# Nanobody mutants against a DUF2218 domain-containing protein

The target is a DUF2218 domain-containing protein from Actinomycetes.

Target sequence: MTTVYGVIVTDRPERYAKQLAQHWAAKSTVTELEGGAVQIEMSPDAVTVLRPQPGELQVEASSAEFGDVVKRHLERFGTRDELALTWIGD

Starting nanobody, numbered sequentially along the chain: QVQLQESGGGLVQAGGSLRLSCTTSGFTGSIVFVSWFRQAPGEEREFVGRIVMKDGAKRYADSVKGRFTISRDNAKNTFYLQMNSLKTEDTAVYYCAALARRAGQQYWGQGTQVTVSS

This is the structural model for those sequences.
Amino acid sequence: MTTVYGVIVTDRPERYAKQLAQHWAAKSTVTELEGGAVQIEMSPDAVTVLRPQPGELQVEASSAEFGDVVKRHLERFGTRDELALTWIGD
Amino acid sequence: QVQLQESGGGLVQAGGSLRLSCTTSGFTGSIVFVSWFRQAPGEEREFVGRIVMKDGAKRYADSVKGRFTISRDNAKNTFYLQMNSLKTEDTAVYYCAALARRAGQQYWGQGTQVTVSS
């Protein structure tokens, strides 16, 4: 399994990171990291890190499969903002 | 011991050009992308542009598109931000930042000041 990295352009990166962490709070372990980043672990093989940055949310996922799950959730949350997660390098 | 070091900042007249450099060292994992950000006094840091290592894809903020260009040297340890047609609104501290595999965080340089006078 290969970690995937992606970016969502948004003026509200912290909002969406918090929204996903809250959405999965009952079935995951959420860890706050430096710089306002959050790690969400659903299982040892399903982990994502969301890093709010100026004008964007950086997304890391433990696999392409879990990355697609994360992408679908974030894009659904941000339909009004037309959020699009673009996967870059691996 | 990961380090990013910006250089090349300075005073330039509006309409002029300037090239910034970002030298990277100490990364143990491969770099995924390098980004440039800037911060004017009293403002939040804002994205300027990014280059992705795997395919060389480049992306720019709308405010600088067509005027700024990111490139890298053949040795893969220095990245450049070429700034043309500079405006007073481009005055800011410019930062480079890099995300590497298994790094746990994005790493930042200390910044270099660019001042554009009219």
């Amino acid at each position: 399994m290969t970690t995937v990295y992606g970016v969502i352009v948004t003026d509200r990166p912290e909002r969406y990171a918090k929204q996903l962490a809250q959405h999965w709070a009952a079935k995951s372990t959420v860890t706050e990291l430096e710089g306002g980043a959050v790690q969400i672990e659903m299982s040892p093989d399903a982990v994502t890190v969301l890093r709010p940055q100026p004008g964007e949310l950086q997304v890391e996922a433990s696999s392409a499969e879990f990355g697609d799950v994360v992408k679908r959730h974030l894009e659904r949350f941000g339909t009004r903002d037309e959020l699009a997660l673009t996967w870059i390098g691996d | 011991q990961v380090q990013l070091q910006e250089s090349g900042g300075g005073l330039v007249q509006a309409g002029g050009s300037l090239r910034l450099s970002c030298t990277t060292s100490g990364f143990t994992g491969s770099i995924v992308f390098v980004s440039w950000f800037r911060q004017a006094p009293g403002e939040e840091r804002e994205f300027v542009g990014r280059i992705v290592m795997k395919d060389g894809a480049k992306r720019y903020a709308d405010s600088v598109k067509g005027r700024f260009t990111i490139s890298r040297d053949n040795a893969k340890n220095t990245f450049y931000l070429q700034m043309n047609s500079l405006k007073t609104e481009d005055t800011a501290v410019y930062y480079c930042a890099a995300l590497a595999r298994r790094a746990g965080q994005q790493y930042w340089g200390q910044g270099t000041q660019v001042t554009v006078s009219s």

All structures and effects on binding described here are computed predictions, not laboratory measurements.

## 1. What does a hydroxyl on the nanobody's Phe33 do?

Phe33Tyr, in CDR1, is predicted to impair binding relative to the parent, meaning the best design so far. Phe33 rests against the target's Gln58 and Ile88, whereas the mutant cannot be placed reliably on the target. The added polar group may be hard to accommodate beside Ile88.

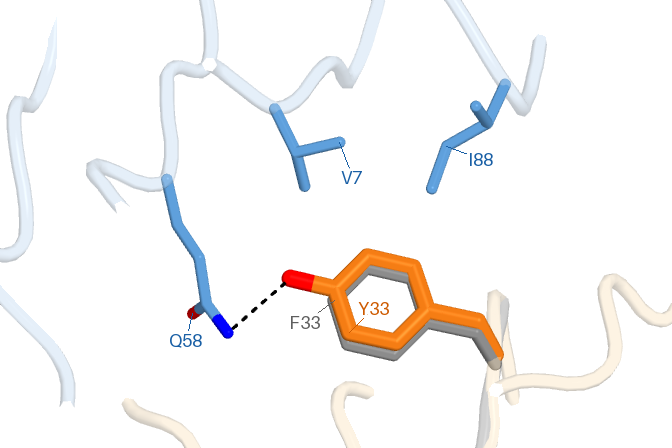
Phe33Tyr, with the old side chain in gray, the new one in orange and the target's Val7, Gln58 and Ile88 in blue. Here and below, any dashes link polar atoms that lie close in one sampled model; some don't hold up in repeat predictions, and the text doesn't count them.

## 2. How does tyrosine fare in place of the nanobody's Val52?

Val52Tyr is predicted to be very damaging. This CDR2 valine meets the target's Ile88 in a pairing of two branched, nonpolar side chains. The mutant has no dependable binding geometry, perhaps because the ring needs more room than the site offers.

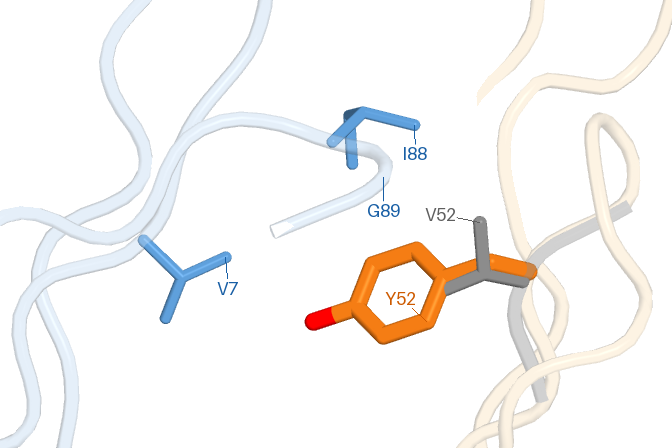
Val52Tyr beside the target's Val7, Ile88 and Gly89.

## 3. What if the nanobody's Arg101 becomes leucine?

Arg101Leu is predicted to impair binding severely. In the parent, this CDR3 arginine lies against the target's Tyr5 and Asp90, forming both a salt bridge with Asp90 and a hydrogen bond to its backbone. A leucine side chain can make neither polar interaction, which may be why the modelled complex becomes uncertain.

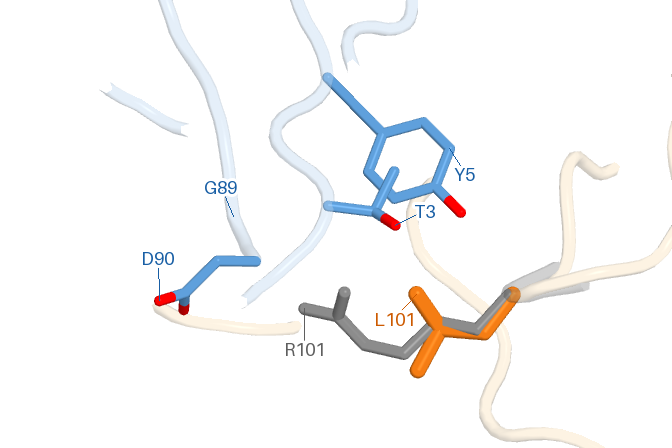
Arg101Leu overlaid on the parent's pose, with the target's Thr3, Tyr5, Gly89 and Asp90.

## 4. How does isoleucine compare with the nanobody's Phe33?

Phe33Ile is predicted to be highly damaging. It removes the ring that lies over the target's Gln58 and Ile88, and no clear bound arrangement emerges. Since tyrosine costs less, a flat aromatic surface seems to matter here beyond hydrophobicity alone.

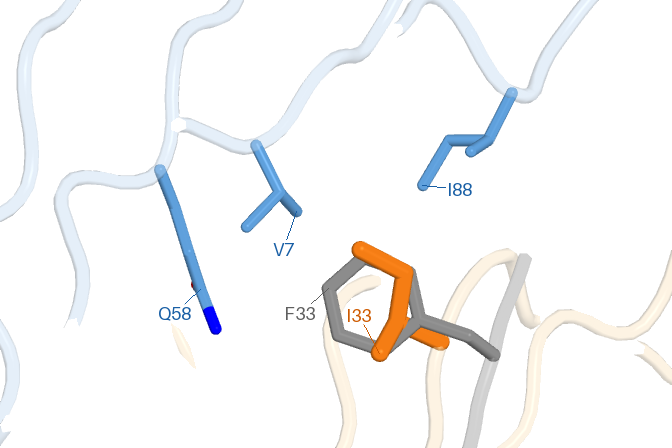
Phe33Ile near the target's Val7, Gln58 and Ile88.

## 5. What does one more carbon do at the nanobody's position 52?

Val52Leu is predicted to impair binding sharply. Leucine keeps the nonpolar character with which valine meets the target's Ile88, yet the mutant's placement is unreliable. Together with the tyrosine result, this suggests a need for valine's compact shape.

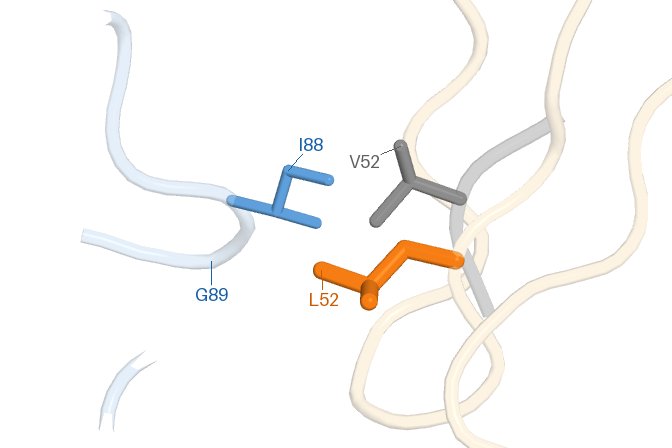
Val52Leu next to the target's Ile88 and Gly89.

## 6. What happens with methionine in place of the nanobody's Val32?

Val32Met is predicted to do considerable damage. Val32, in CDR1, sits against the target's Tyr5, and the mutant yields no trustworthy complex. Methionine often pairs well with aromatic rings, so its extra length or flexibility may be the difficulty.

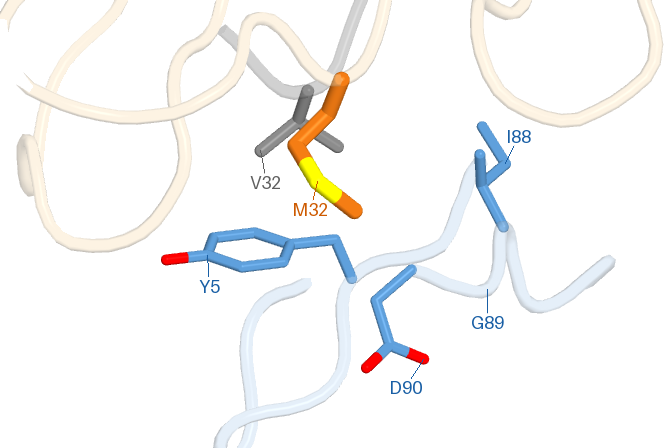
Val32Met with the target's Tyr5, Ile88, Gly89 and Asp90.

## 7. What if the nanobody's Leu99 is made polar?

Leu99Asn, in CDR3, is predicted to impair binding greatly. Leu99 also leans on the target's Tyr5, and with asparagine the binding mode is unresolved. The two side chains are broadly similar in shape, which points to the loss of nonpolar surface as a likely cause.

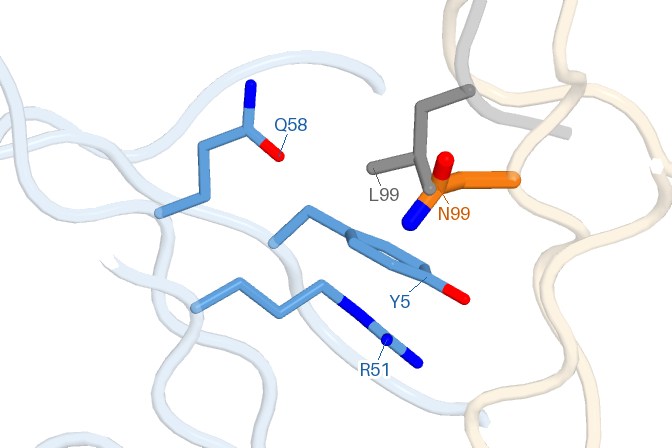
Leu99Asn near the target's Tyr5, Arg51 and Gln58.

## 8. What does a side chain at the nanobody's Gly104 change?

Gly104Ile is predicted to improve binding, and this mutant becomes the parent. The backbone of this CDR3 position hydrogen-bonds to the target's Arg51 both before and after the mutation, and the backbone of the neighbouring Ala103 now does so too. The isoleucine side chain gains no contact of its own, so it may act by restricting a flexible loop to a shape that suits Arg51.

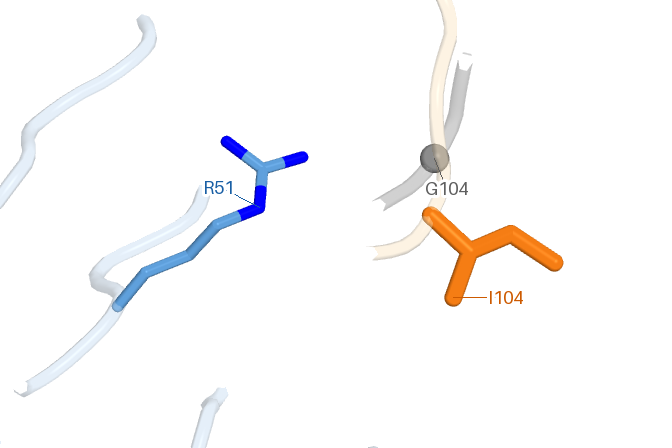
Gly104Ile beside the target's Arg51.

## 9. How does an aromatic ring fare at the nanobody's position 99?

Leu99Phe is predicted to be very damaging, so leucine stays. In the parent it touches both Tyr5 and Arg51 of the target, while the mutant's position on the target is uncertain. With asparagine also disfavored, the site appears to select for size and shape as well as nonpolar character.

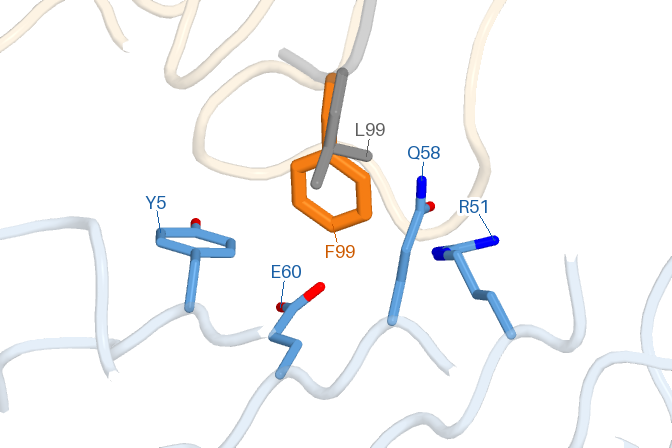
Leu99Phe with the target's Tyr5, Arg51, Gln58 and Glu60.

## 10. What if the nanobody's Arg50 becomes glycine?

Arg50Gly is predicted to impair binding severely. This CDR2 arginine forms a salt bridge with the target's Glu56, and without it no convincing complex is found. Losing the charge pair is a plausible cause, although glycine could also loosen the local backbone.

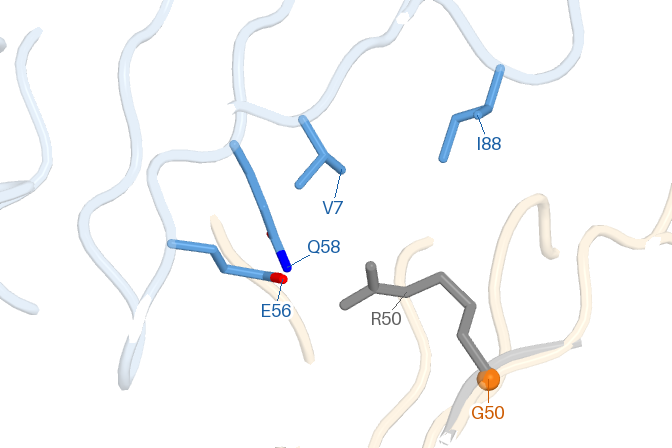
Arg50Gly overlaid on the parent's pose, with the target's Val7, Glu56, Gln58 and Ile88.

## 11. How does arginine compare with the nanobody's Lys54?

Lys54Arg, in CDR2, is predicted to be strongly advantageous and is carried forward. In the parent, Lys54 only rests against the target's Gly89. Arg54 instead hydrogen-bonds to the backbone of the target's Ile88 and forms a salt bridge with Asp90, and the nanobody's Arg101 regains its own bridge to that aspartate. The charge is unchanged, so the benefit probably comes from the broad guanidinium group, which can engage several acceptors at once.

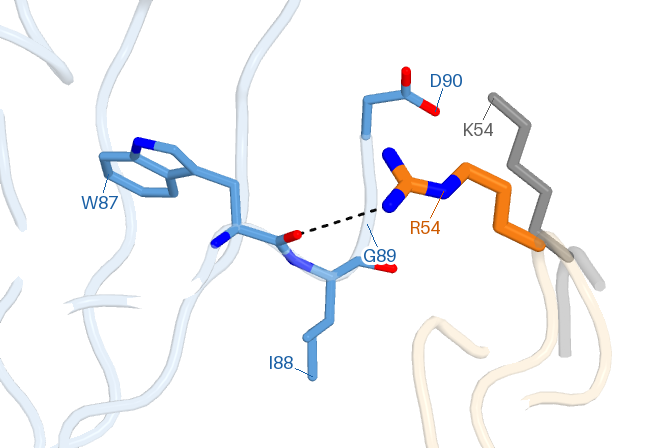
Lys54Arg alongside the target's Trp87, Ile88, Gly89 and Asp90.

## 12. What does reversing the charge at the nanobody's position 54 do?

Arg54Glu is predicted to be highly damaging, and arginine is retained. Glutamate keeps neither link to the target's Ile88 and Asp90 and finds no lasting contact in their place. The nanobody's Arg101 also loses its hydrogen bond and salt bridge to Asp90, suggesting that repulsion between the two acids unsettles the whole patch.

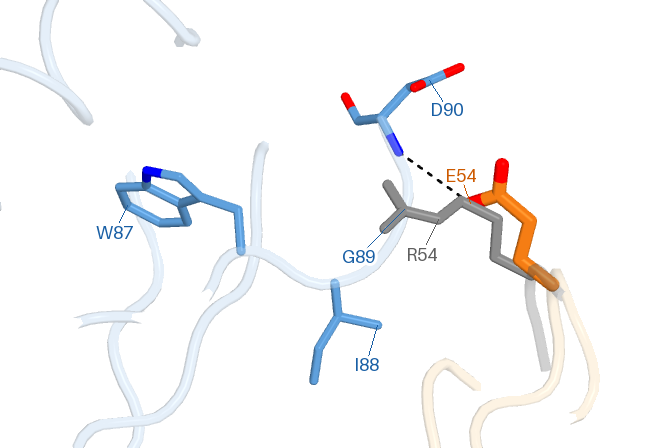
Arg54Glu alongside the target's Trp87, Ile88, Gly89 and Asp90.

## 13. What happens with tyrosine in place of the nanobody's Arg101?

Arg101Tyr is predicted to impair binding greatly. Tyrosine still meets the target's Tyr5 but gives up every interaction with Asp90. Elsewhere, the nanobody's Arg54 loses its bridge to Asp90, and Leu99 parts from the target's Arg51. As with leucine, a side chain suited mainly to packing seems unable to replace arginine's polar hold on this end of the target.

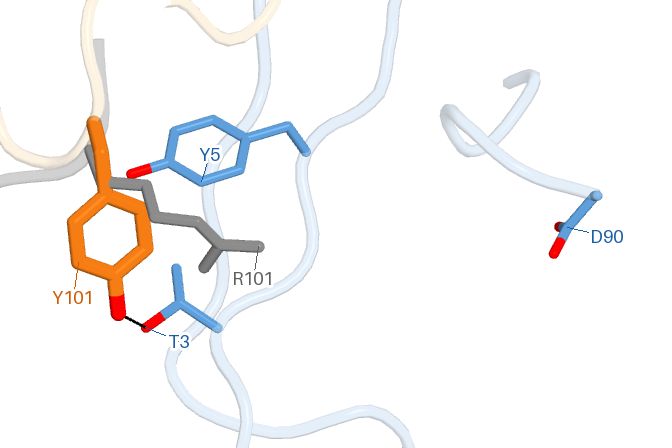
Arg101Tyr near the target's Thr3, Tyr5 and Asp90.

## 14. What if the nanobody's Arg102 becomes glutamine?

Arg102Gln is predicted to be damaging. Either residue at this CDR3 position only grazes the target's Tyr5, so direct contacts do not explain the result. The effect may be indirect, since the nanobody's Arg54 loses its salt bridge with the target's Asp90 and settles against Gly89.

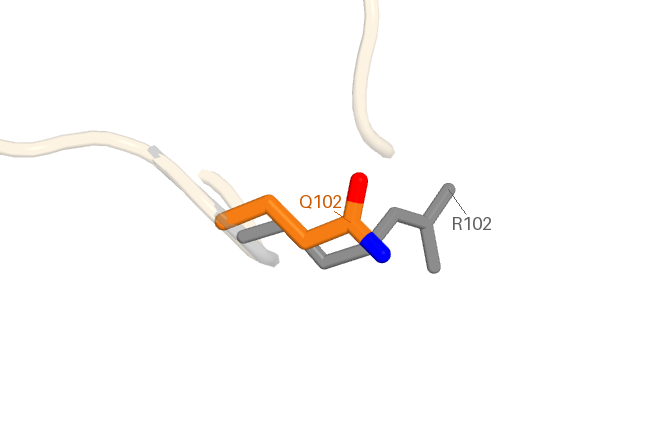
Arg102Gln, with no target residue near enough to be shown.

## 15. How does asparagine fare at the nanobody's position 50?

Arg50Asn is predicted to impair binding sharply. Asparagine is polar but short and neutral, so it cannot reproduce the salt bridge to the target's Glu56, and the bound arrangement is left in doubt. This and the glycine mutant suggest that the position needs reach and positive charge.

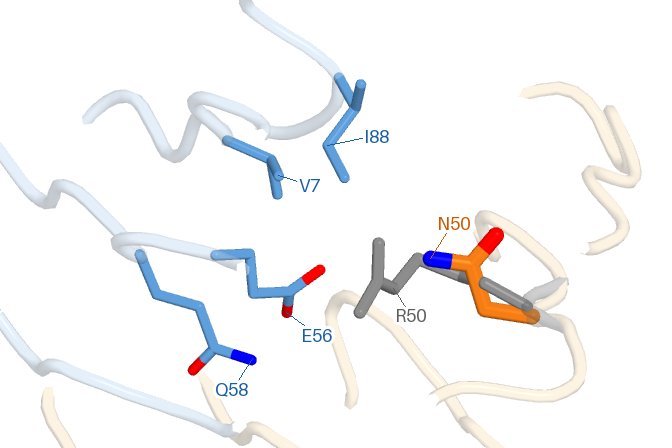
Arg50Asn overlaid on the parent's pose, with the target's Val7, Glu56, Gln58 and Ile88.

## 16. What does tryptophan do at the nanobody's position 52?

Val52Trp is predicted to be very damaging. Tryptophan reaches the target's Tyr5 and Val7 as well as Ile88. The nanobody's Gln105 newly touches the target's Glu34, and Arg54 gains a hydrogen bond to the backbone of the target's Asp90.

In exchange, the nanobody's Phe33 comes away from Ile88, while Asp90 loses its salt bridge with Arg54 and its backbone hydrogen bond from Arg101. The bulky ring apparently displaces interactions worth more than those it adds.

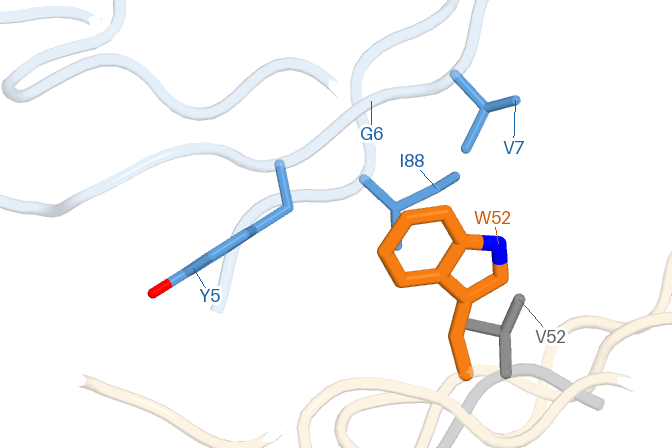
Val52Trp with the target's Tyr5, Gly6, Val7 and Ile88.

## 17. What does reversing the charge at the nanobody's position 59 do?

Arg59Asp, in CDR2, is predicted to improve binding, and the mutant becomes the parent. Arg59 forms a salt bridge with the target's Glu56, whereas aspartate has no persistent contact with the target. The nanobody's Gln106 now nestles against the target's Gln53, and Arg101 loses its bridge to the target's Asp90. These changes do not readily explain the gain, though the bridge from Arg59 may be dispensable because the nanobody's Arg50 already pairs with Glu56.

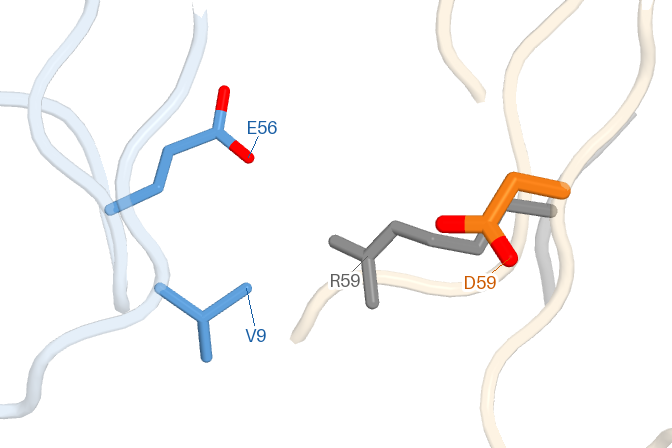
Arg59Asp near the target's Val9 and Glu56.

## 18. How does tyrosine compare with the nanobody's Gln106?

Gln106Tyr is predicted to impair binding severely and is not kept. This CDR3 glutamine hydrogen-bonds to the target's Gln53 and Gln58 and also lies against Gln53. The mutant cannot be positioned with confidence, possibly because a rigid ring with one hydroxyl cannot match the amide's hydrogen-bonding geometry.

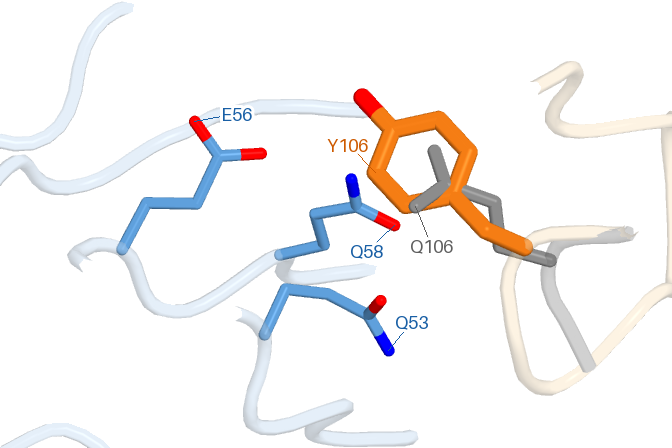
Gln106Tyr overlaid on the parent's pose, with the target's Gln53, Glu56 and Gln58.

## Where does the series end up?

The best design overall carries Lys54Arg, Arg59Asp and Gly104Ile. It is predicted to bind far better than the starting nanobody, and its interface is modelled with confidence.

Final sequence: QVQLQESGGGLVQAGGSLRLSCTTSGFTGSIVFVSWFRQAPGEEREFVGRIVMRDGAKDYADSVKGRFTISRDNAKNTFYLQMNSLKTEDTAVYYCAALARRAIQQYWGQGTQVTVSS

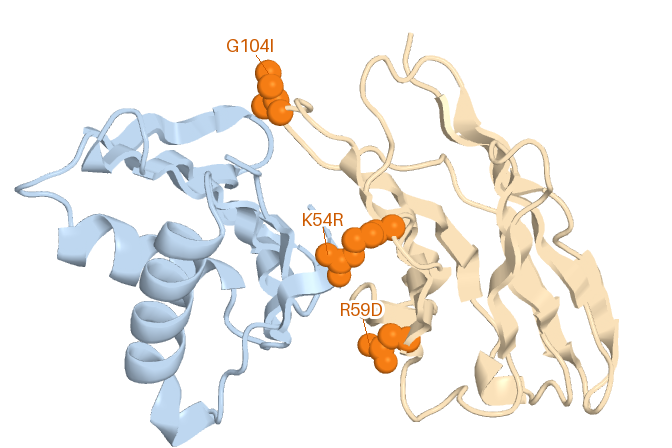
The whole final complex, with the target in pale blue, the nanobody in pale orange and the side chains that differ from the start as orange spheres.

## What does this target want from a binder?

The predictions favor closely fitted nonpolar side chains over the target's strands. The nanobody's Val32 and Leu99 cover the target's Tyr5, while Phe33 and a compact Val52 cover the target's Ile88. Framework residues Phe37, Arg45 and Trp108 lie against the target's Pro54, although no mutant tests them.

Around this core, the predictions favor arginine at three nanobody positions: 50 for the target's Glu56, 54 for Asp90 and the Ile88 backbone, and 101 for Tyr5 and the Asp90 backbone. Arginine is also preferred to glutamine at 102. Further along CDR3, they favor isoleucine over glycine at 104, with the loop backbone bonding to the target's Arg51, and glutamine at 106 for the target's Gln53 and Gln58.

The changes to avoid in the nanobody, by these predictions, are larger side chains at 32, 52, 99 or 106, added polarity at 33 or 99, loss of the ring at 33, and replacement of the arginines at 50, 54 or 101. Extra contacts alone are a poor guide: tryptophan at 52 touches more of the target and is disfavored, while aspartate at 59 gives up a salt bridge and is favored.